# Designing a Minibinder for an SMI1/KNR4 Family Protein

A phenylalanine sits on a loop of our target, an SMI1/KNR4 family protein from Bacteroidota, offering a binder its flat, nonpolar ring. Around it lie other hydrophobic side chains, acidic residues and accessible backbone.

Target sequence: MLKLKELREKWVIENTLYGSAADPEYLRSFQKENNVIIPEDLMTYFKSLNGTGGECTNELYEFYSIDRIVKVKDEFKNKKGIPDYKGLLAINEISKLYVFANFTFDLFVYAIKLYPDFSDENEVYILCGEKYQKIANSFSEFVELYLNDAKELYFPTRE

Starting binder, 74 residues in three helices: SMKFERILQELREFFDETYEEYQEGKIDVVEFYFKVKDKAQELKGEISEMGDPNEFEYKRELKHTLKNLIDNVR

In silico complex, binder last:
Amino acid sequence: MLKLKELREKWVIENTLYGSAADPEYLRSFQKENNVIIPEDLMTYFKSLNGTGGECTNELYEFYSIDRIVKVKDEFKNKKGIPDYKGLLAINEISKLYVFANFTFDLFVYAIKLYPDFSDENEVYILCGEKYQKIANSFSEFVELYLNDAKELYFPTRE
Amino acid sequence: SMKFERILQELREFFDETYEEYQEGKIDVVEFYFKVKDKAQELKGEISEMGDPNEFEYKRELKHTLKNLIDNVR
């Protein structure tokens, strides 16, 4: 179950509640253009909080609004610097992942797998340069990790 | 404020020293990022201790400064 109220309260307390509800037409267009289904928990999040509005939290997390959600491949194909994410672009497991947040200005990147049909799971990965690891099976589970400051948010393994 | 400007200068100096360590291979990229992030968090605590009515804006500017420092080296 998505802990949307707790997420909102955290961002209110931190004075980082800058996002605004996504346009429902934009959400429909996103699904059509990308041939994906946004799961209900993530859809609820976009229709309400919809990211941190271009700002980062006190812990230096930036959550993206729907207009910034793109595939990992598209996010990093033209980016240079450190960490270097270009080694991931040819990996098949990464090809269906969409970036929705980062920690400390792309030191770590969080991405969710979206499917063309309804799925019981939408796997969430942490990425750091060429390293990646699955850390959750839904956006709701990721939010639980985030609210608890879980270790999975900080220690990607190789792959 | 003059105290806030000193805080920003401390961040820049620490960043430059830590980035040099990274370039020399003494620390890796993850350790570099965590060191500069941890320093920024320490400095946010100093901003809180100032009791200044501009606390929120100073903390926001500190975060933007760290972002700019990182962007300049990436």

All structures and binding outcomes here are computed predictions, not measurements. Each mutant is built on, and compared with, the best design so far, which we call the incumbent.

## Q41->I and R74->K

Together, Q41->I and R74->K make predicted binding weaker. On binder helix 2, Q41 hydrogen-bonds to the backbone of target N58, which isoleucine's hydrocarbon side chain cannot do. At the binder's tail, lysine keeps arginine's contacts with target G81 and F105 and adds a salt bridge to D106. The lost bond may matter, but the substitutions are not separated.

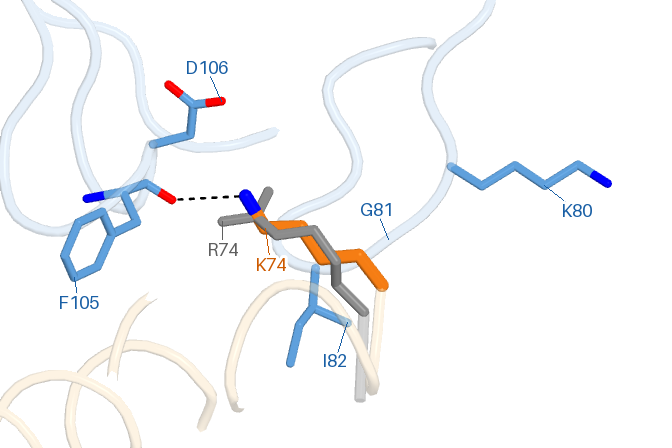
R74->K beside target G81, F105 and D106, with the old side chain gray, the new one orange and target residues blue. Throughout, dashed lines are the polar contacts of just the one model drawn; the description keeps to bonds found in a majority of the models.

## D16->A and K37->H

Given D16->A and K37->H, predicted binding stays level. Position 16, on helix 1, has no lasting target contact. On helix 2, histidine keeps lysine's packing against target L60 and F103 and adds a hydrogen bond to T104. An extra bond need not bring a net gain, and the starting design stays.

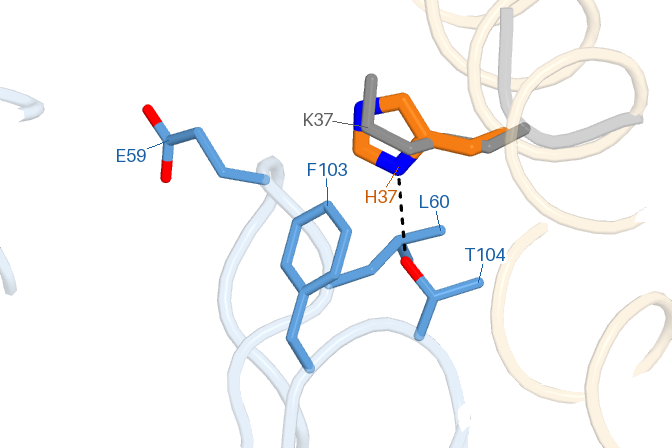
K37->H near target L60, F103 and T104.

## V29->S, F32->L and F56->S

The change is V29->S, F32->L and F56->S, and the modelled hold on the target is far looser. Binder V29 rests on target I82 and P83, which serine only grazes. The smaller replacements for F32 and F56 lose target I82 and N15, respectively. Shedding so much nonpolar contact at once plausibly explains the drop.

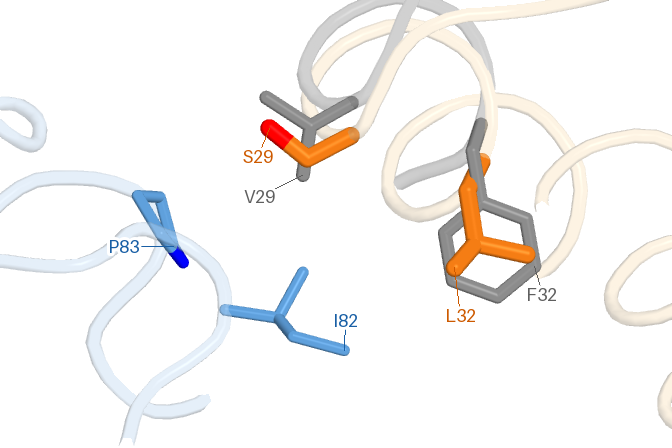
V29->S and F32->L near target I82 and P83.

## K63->R and R74->K

With K63->R and R74->K, predicted binding holds steady. On helix 3, arginine trades lysine's hydrogen bond to the target C56 backbone for a salt bridge with target E55 and packing on F105. Binder K74 lies against target K80 and G81 but lacks the bond to F105's backbone. Gains and losses may cancel.

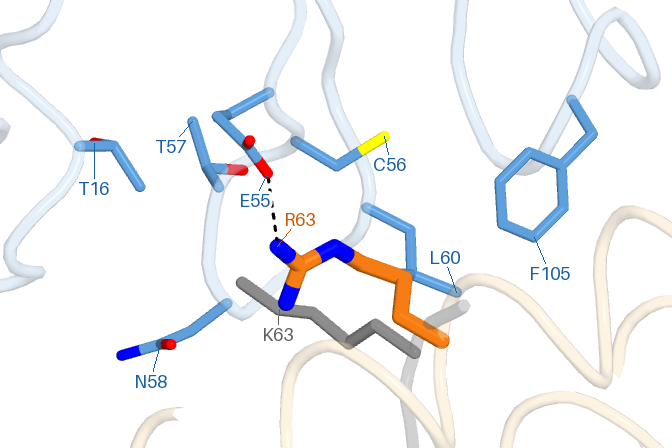
K63->R near target E55, C56, L60 and F105.

## Y33->F, E57->D and K67->R

Relative to the incumbent, Y33->F, E57->D and K67->R give a better predicted binder. Without its hydroxyl, the binder's ring at 33 loses a hydrogen bond to target I82's backbone and contact with T104, yet still covers nonpolar I82, P83 and L107. Binder R67 keeps lysine's packing on target F105 and reaches E62 with a salt bridge. Position 57 has no steady contact. The credit cannot be divided, and all three substitutions enter the new incumbent.

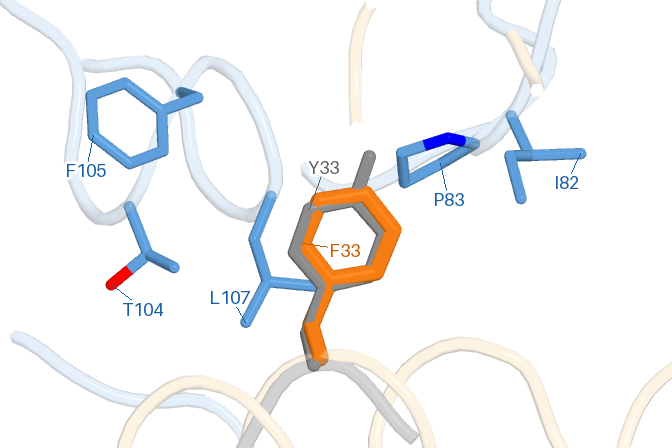
Y33->F among target I82, P83, T104 and L107.

## F34->I, H64->K and R74->W

Following F34->I, H64->K and R74->W, predicted binding is sharply reduced. Binder I34 keeps target F103 and L107 but loses F108, and K64 drops histidine's hydrogen bond to target E55. Tryptophan at 74 leans on target K80 and G81 without arginine's bonds to the I82 and F105 backbone. Any of these losses could contribute.

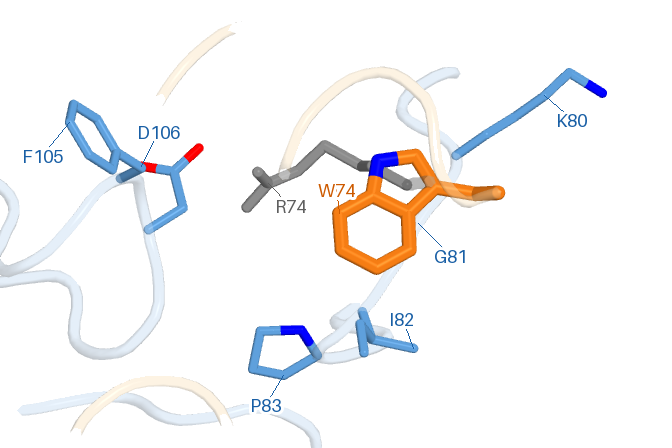
R74->W near target K80, G81, I82 and F105.

## K37->H and K44->I

K37->H with K44->I makes predicted binding stronger. Binder H37 retains packing on target L60, F103 and T104 and adds a hydrogen bond to the E59 backbone. Further along helix 2, I44 packs against target N58, whose backbone lysine had bonded, and binder K63 gains a bond to N58. K37->H brought no gain earlier, which hints at I44, although the background differs. Both substitutions join the incumbent.

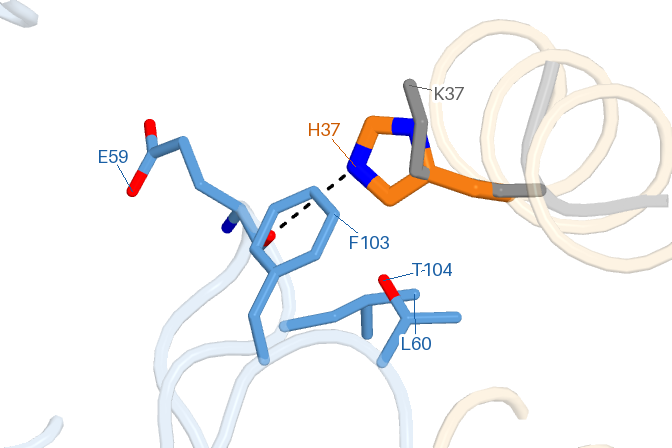
K37->H near target E59, L60, F103 and T104.

## E31->Q, V36->G and K59->I

Given E31->Q, V36->G and K59->I, computed binding stays level. These binder positions are peripheral: 31 loses a faint contact with target R158, 36 has no steady contact, and 59 only brushes target N58 either way. The salt bridge from binder R67 to target E62 also disappears, suggesting that it is dispensable here.

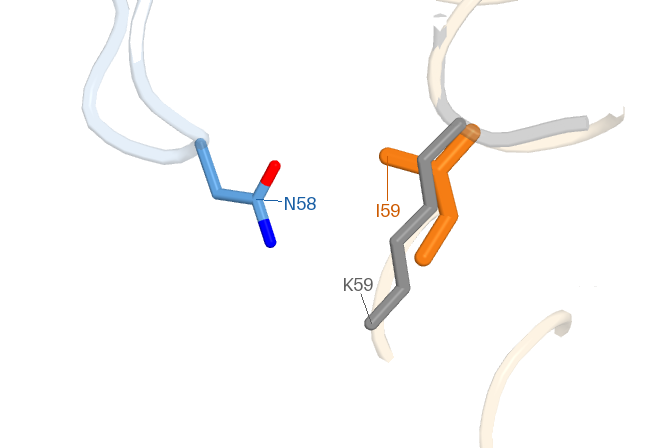
K59->I beside target N58.

## F32->H and L66->K

The change is F32->H with L66->K, and the predicted hold is far looser. In the incumbent, binder F32 meets target I82 and L66 meets target F105. The mutant cannot be placed reliably, so its contacts are unknown. Putting polar or charged groups against these greasy side chains probably costs hydration without repaying it.

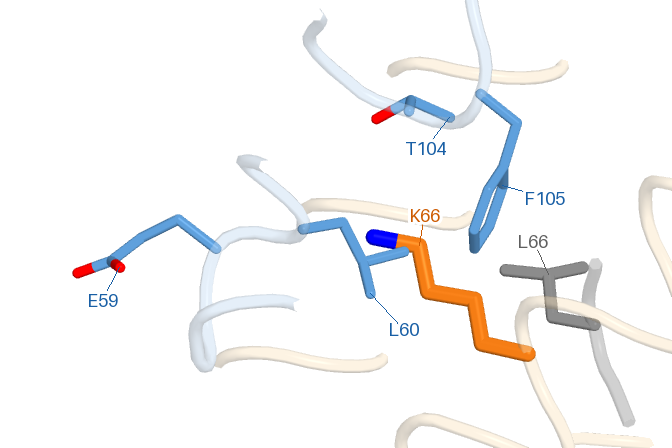
L66->K with target L60, T104 and F105.

## Y22->M, E31->Y and F56->Q

With Y22->M, E31->Y and F56->Q, predicted binding holds steady. Methionine on helix 1 still meets target I82, glutamine on helix 3 still meets N15, and tyrosine at 31 merely grazes target E159. Binder R60 exchanges its salt bridge to target E55 for a hydrogen bond to Y18. Neither 22 nor 56 appears to require a ring.

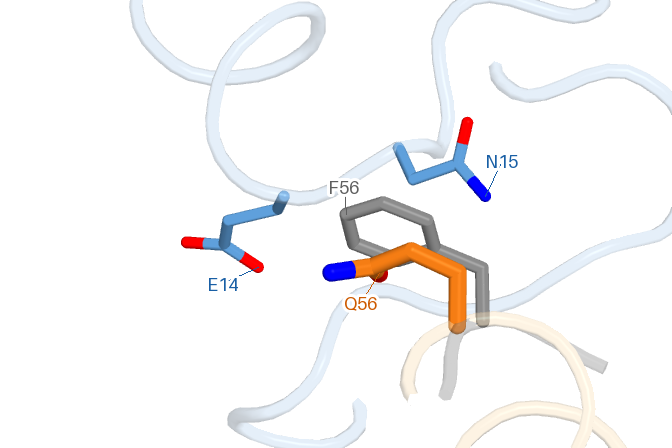
F56->Q near target E14 and N15.

## V29->L, F33->K and I70->F

Against the incumbent, V29->L, F33->K and I70->F give a poorer predicted binder. Binder L29 adds target P83, and F70 stays on target F105. K33 gains a bond to F105's backbone but leaves P83, bringing charge beside I82 and L107. Binder Y22 and F32 also lose I82. The lysine is a likely culprit, though it is not tested alone.

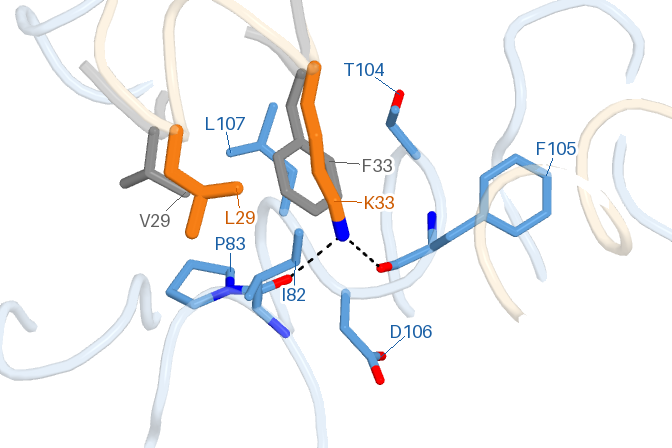
F33->K and V29->L near target I82, P83, F105 and L107.

## F33->M, K63->E and R67->Q

Following F33->M, K63->E and R67->Q, predicted binding is reduced. Binder M33 loses target P83, E63 loses the hydrogen bonds to target C56 and N58, and Q67 keeps F105 but forms no salt bridge with E62. Helix 3 has become more negative opposite an acidic stretch of the target, which may add to the cost.

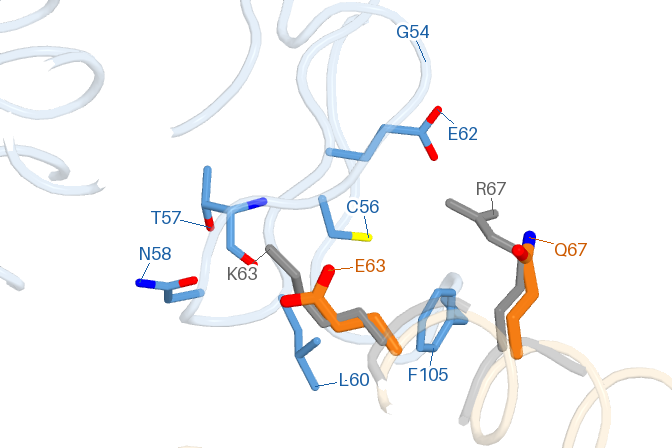
K63->E and R67->Q near target C56, N58, L60, E62 and F105.

## V30->M, H37->I and K63->S

V30->M, H37->I and K63->S make predicted binding no different. Binder M30 extends from target L107 to F108. I37 keeps histidine's packing without the bond to target E59, while short S63 only skims the surface. The binder shifts, its Q41 picking up the E59 backbone as its Y22, V29 and F32 leave target I82. This new arrangement may offset the losses.

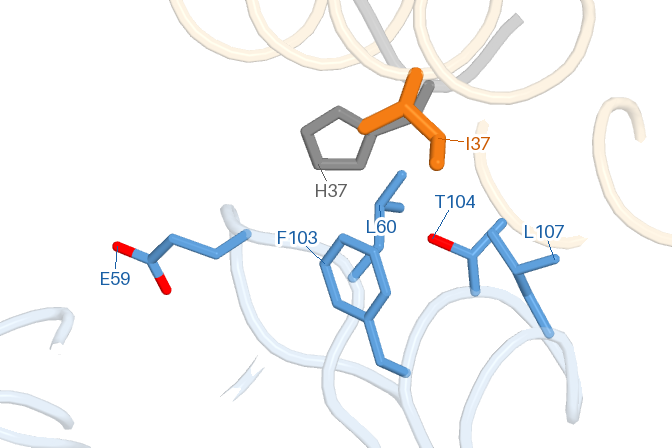
H37->I near target E59, L60, F103 and T104.

## F34->L and R74->K

Given F34->L and R74->K, expected binding stays level. Binder L34 keeps target L107 but loses F103 and F108. Lysine at 74 gives up the bonds to target G81 and I82, yet still bonds to F105's backbone and pairs with D106. A long, positive side chain seems an adequate stand-in for arginine.

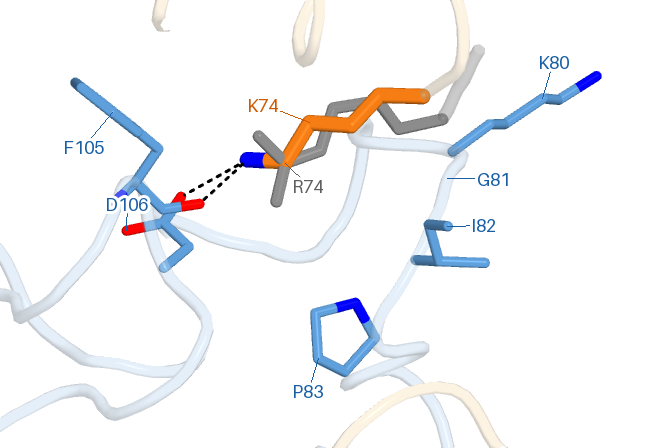
R74->K near target I82, F105 and D106.

## H37->I and R74->L

The change is H37->I with R74->L, and the modelled hold is far looser. Binder I37 again packs without bonding to target E59. L74 touches target I82 but loses all of arginine's hydrogen bonds, and binder V30 and F34 slip off target L107. Because H37->I was tolerated in other company, suspicion falls on 74, where tryptophan also accompanied a large drop.

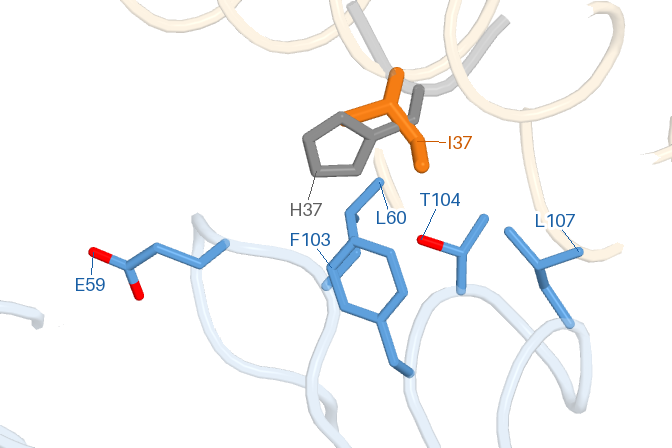
H37->I near target E59, L60, F103 and L107.

## I44->L, K59->N and I70->F

With I44->L, K59->N and I70->F, predicted binding holds steady. Binder L44 packs on target N58 as isoleucine does, and N59 remains marginal. F70 keeps target F105, so this contact seems to accept either a branched chain or a ring.

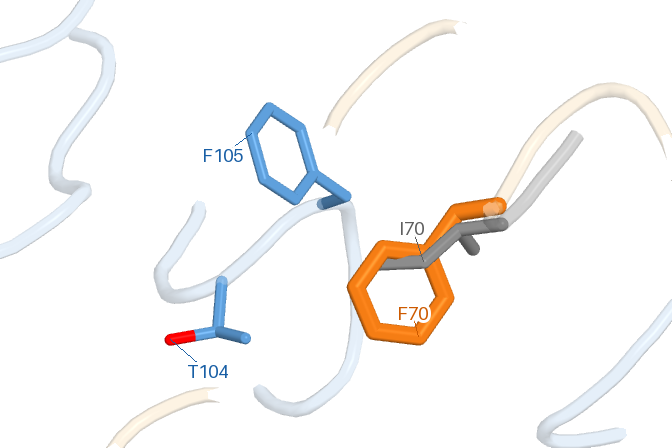
I70->F beside target T104 and F105.

## Y22->M and I70->M

Relative to the incumbent, Y22->M and I70->M give an equivalent predicted binder. The flexible, nonpolar methionines preserve contact with target I82 and F105, respectively. New salt bridges, from binder D28 to target R158 and binder R74 to target D106, bring no net gain as R74 loses a bond to I82.

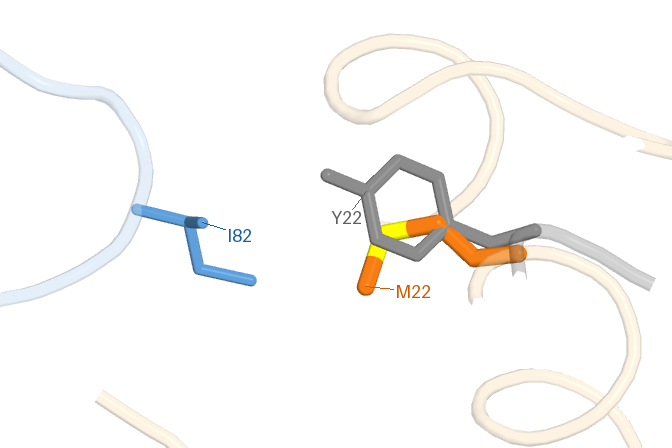
Y22->M beside target I82.

## F34->I, Q41->H and H64->N

Following F34->I, Q41->H and H64->N, predicted binding is essentially unaltered. Binder I34 holds target L107 and F108 but not F103. H41 trades the bond to target N58 for packing on E59, and N64 loses target E55. Those bonds thus look optional, and the contacts do not fully explain the earlier drop with Q41->I and R74->K.

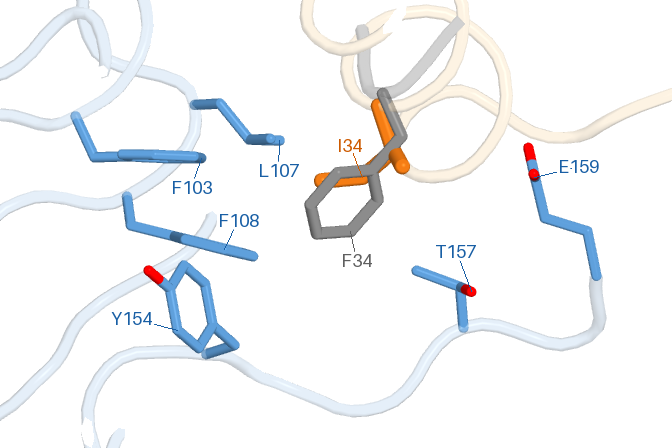
F34->I near target F103, L107 and F108.

## D16->A, E31->Q and E61->I

D16->A, E31->Q and E61->I make predicted binding no different. Binder positions 16 and 61 have no steady target contact before or after, and 31 loses only a faint touch on target R158. Removing these outlying charges leaves the incumbent in place.

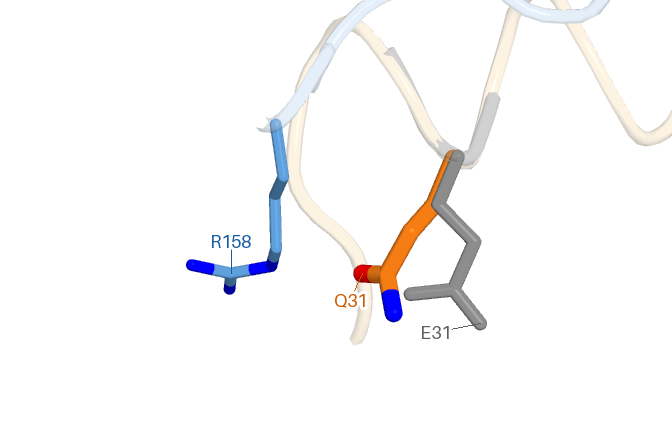
E31->Q near target R158.

## What the Target Wants from a Binder

The best design carries Y33->F, K37->H, K44->I, E57->D and K67->R. It is predicted to bind far better than the start, with a confidently modelled interface.

Final sequence: SMKFERILQELREFFDETYEEYQEGKIDVVEFFFKVHDKAQELIGEISEMGDPNEFDYKRELKHTLRNLIDNVR

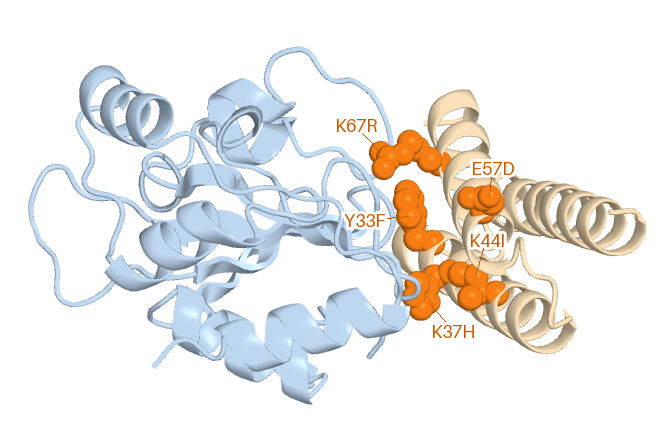
The final complex, with the target pale blue, the binder pale orange and side chains that differ from the start as orange spheres.

The predictions favor nonpolar cover for the target's hydrophobic patches. Binder V29, F32 and F33 meet target I82, with F33 also reaching P83 and L107, while binder L66 and I70 meet target F105. Hydrophobic alternatives appear acceptable at binder positions 22, 34 and 70.

Along the target's acidic stretch, the favored combination on binder helix 2 is H37, packing on target L60 and F103 while bonding to the E59 backbone, with a branched hydrophobic residue at 44 against N58. Helix 3 supplies positive side chains at 63 and 67, although serine at 63 is tolerated in a shifted pose. At binder position 74, the predictions favor arginine or lysine, which can bond to the target's loop backbone.

The changes to avoid, each inferred from mutants with several substitutions, are a hydrophobic residue at binder position 74, charge at 33 or 66, an acid at 63, and smaller or more polar side chains at 29 and 32. Changes at outlying positions such as 16, 31 and 61 offer little predicted benefit.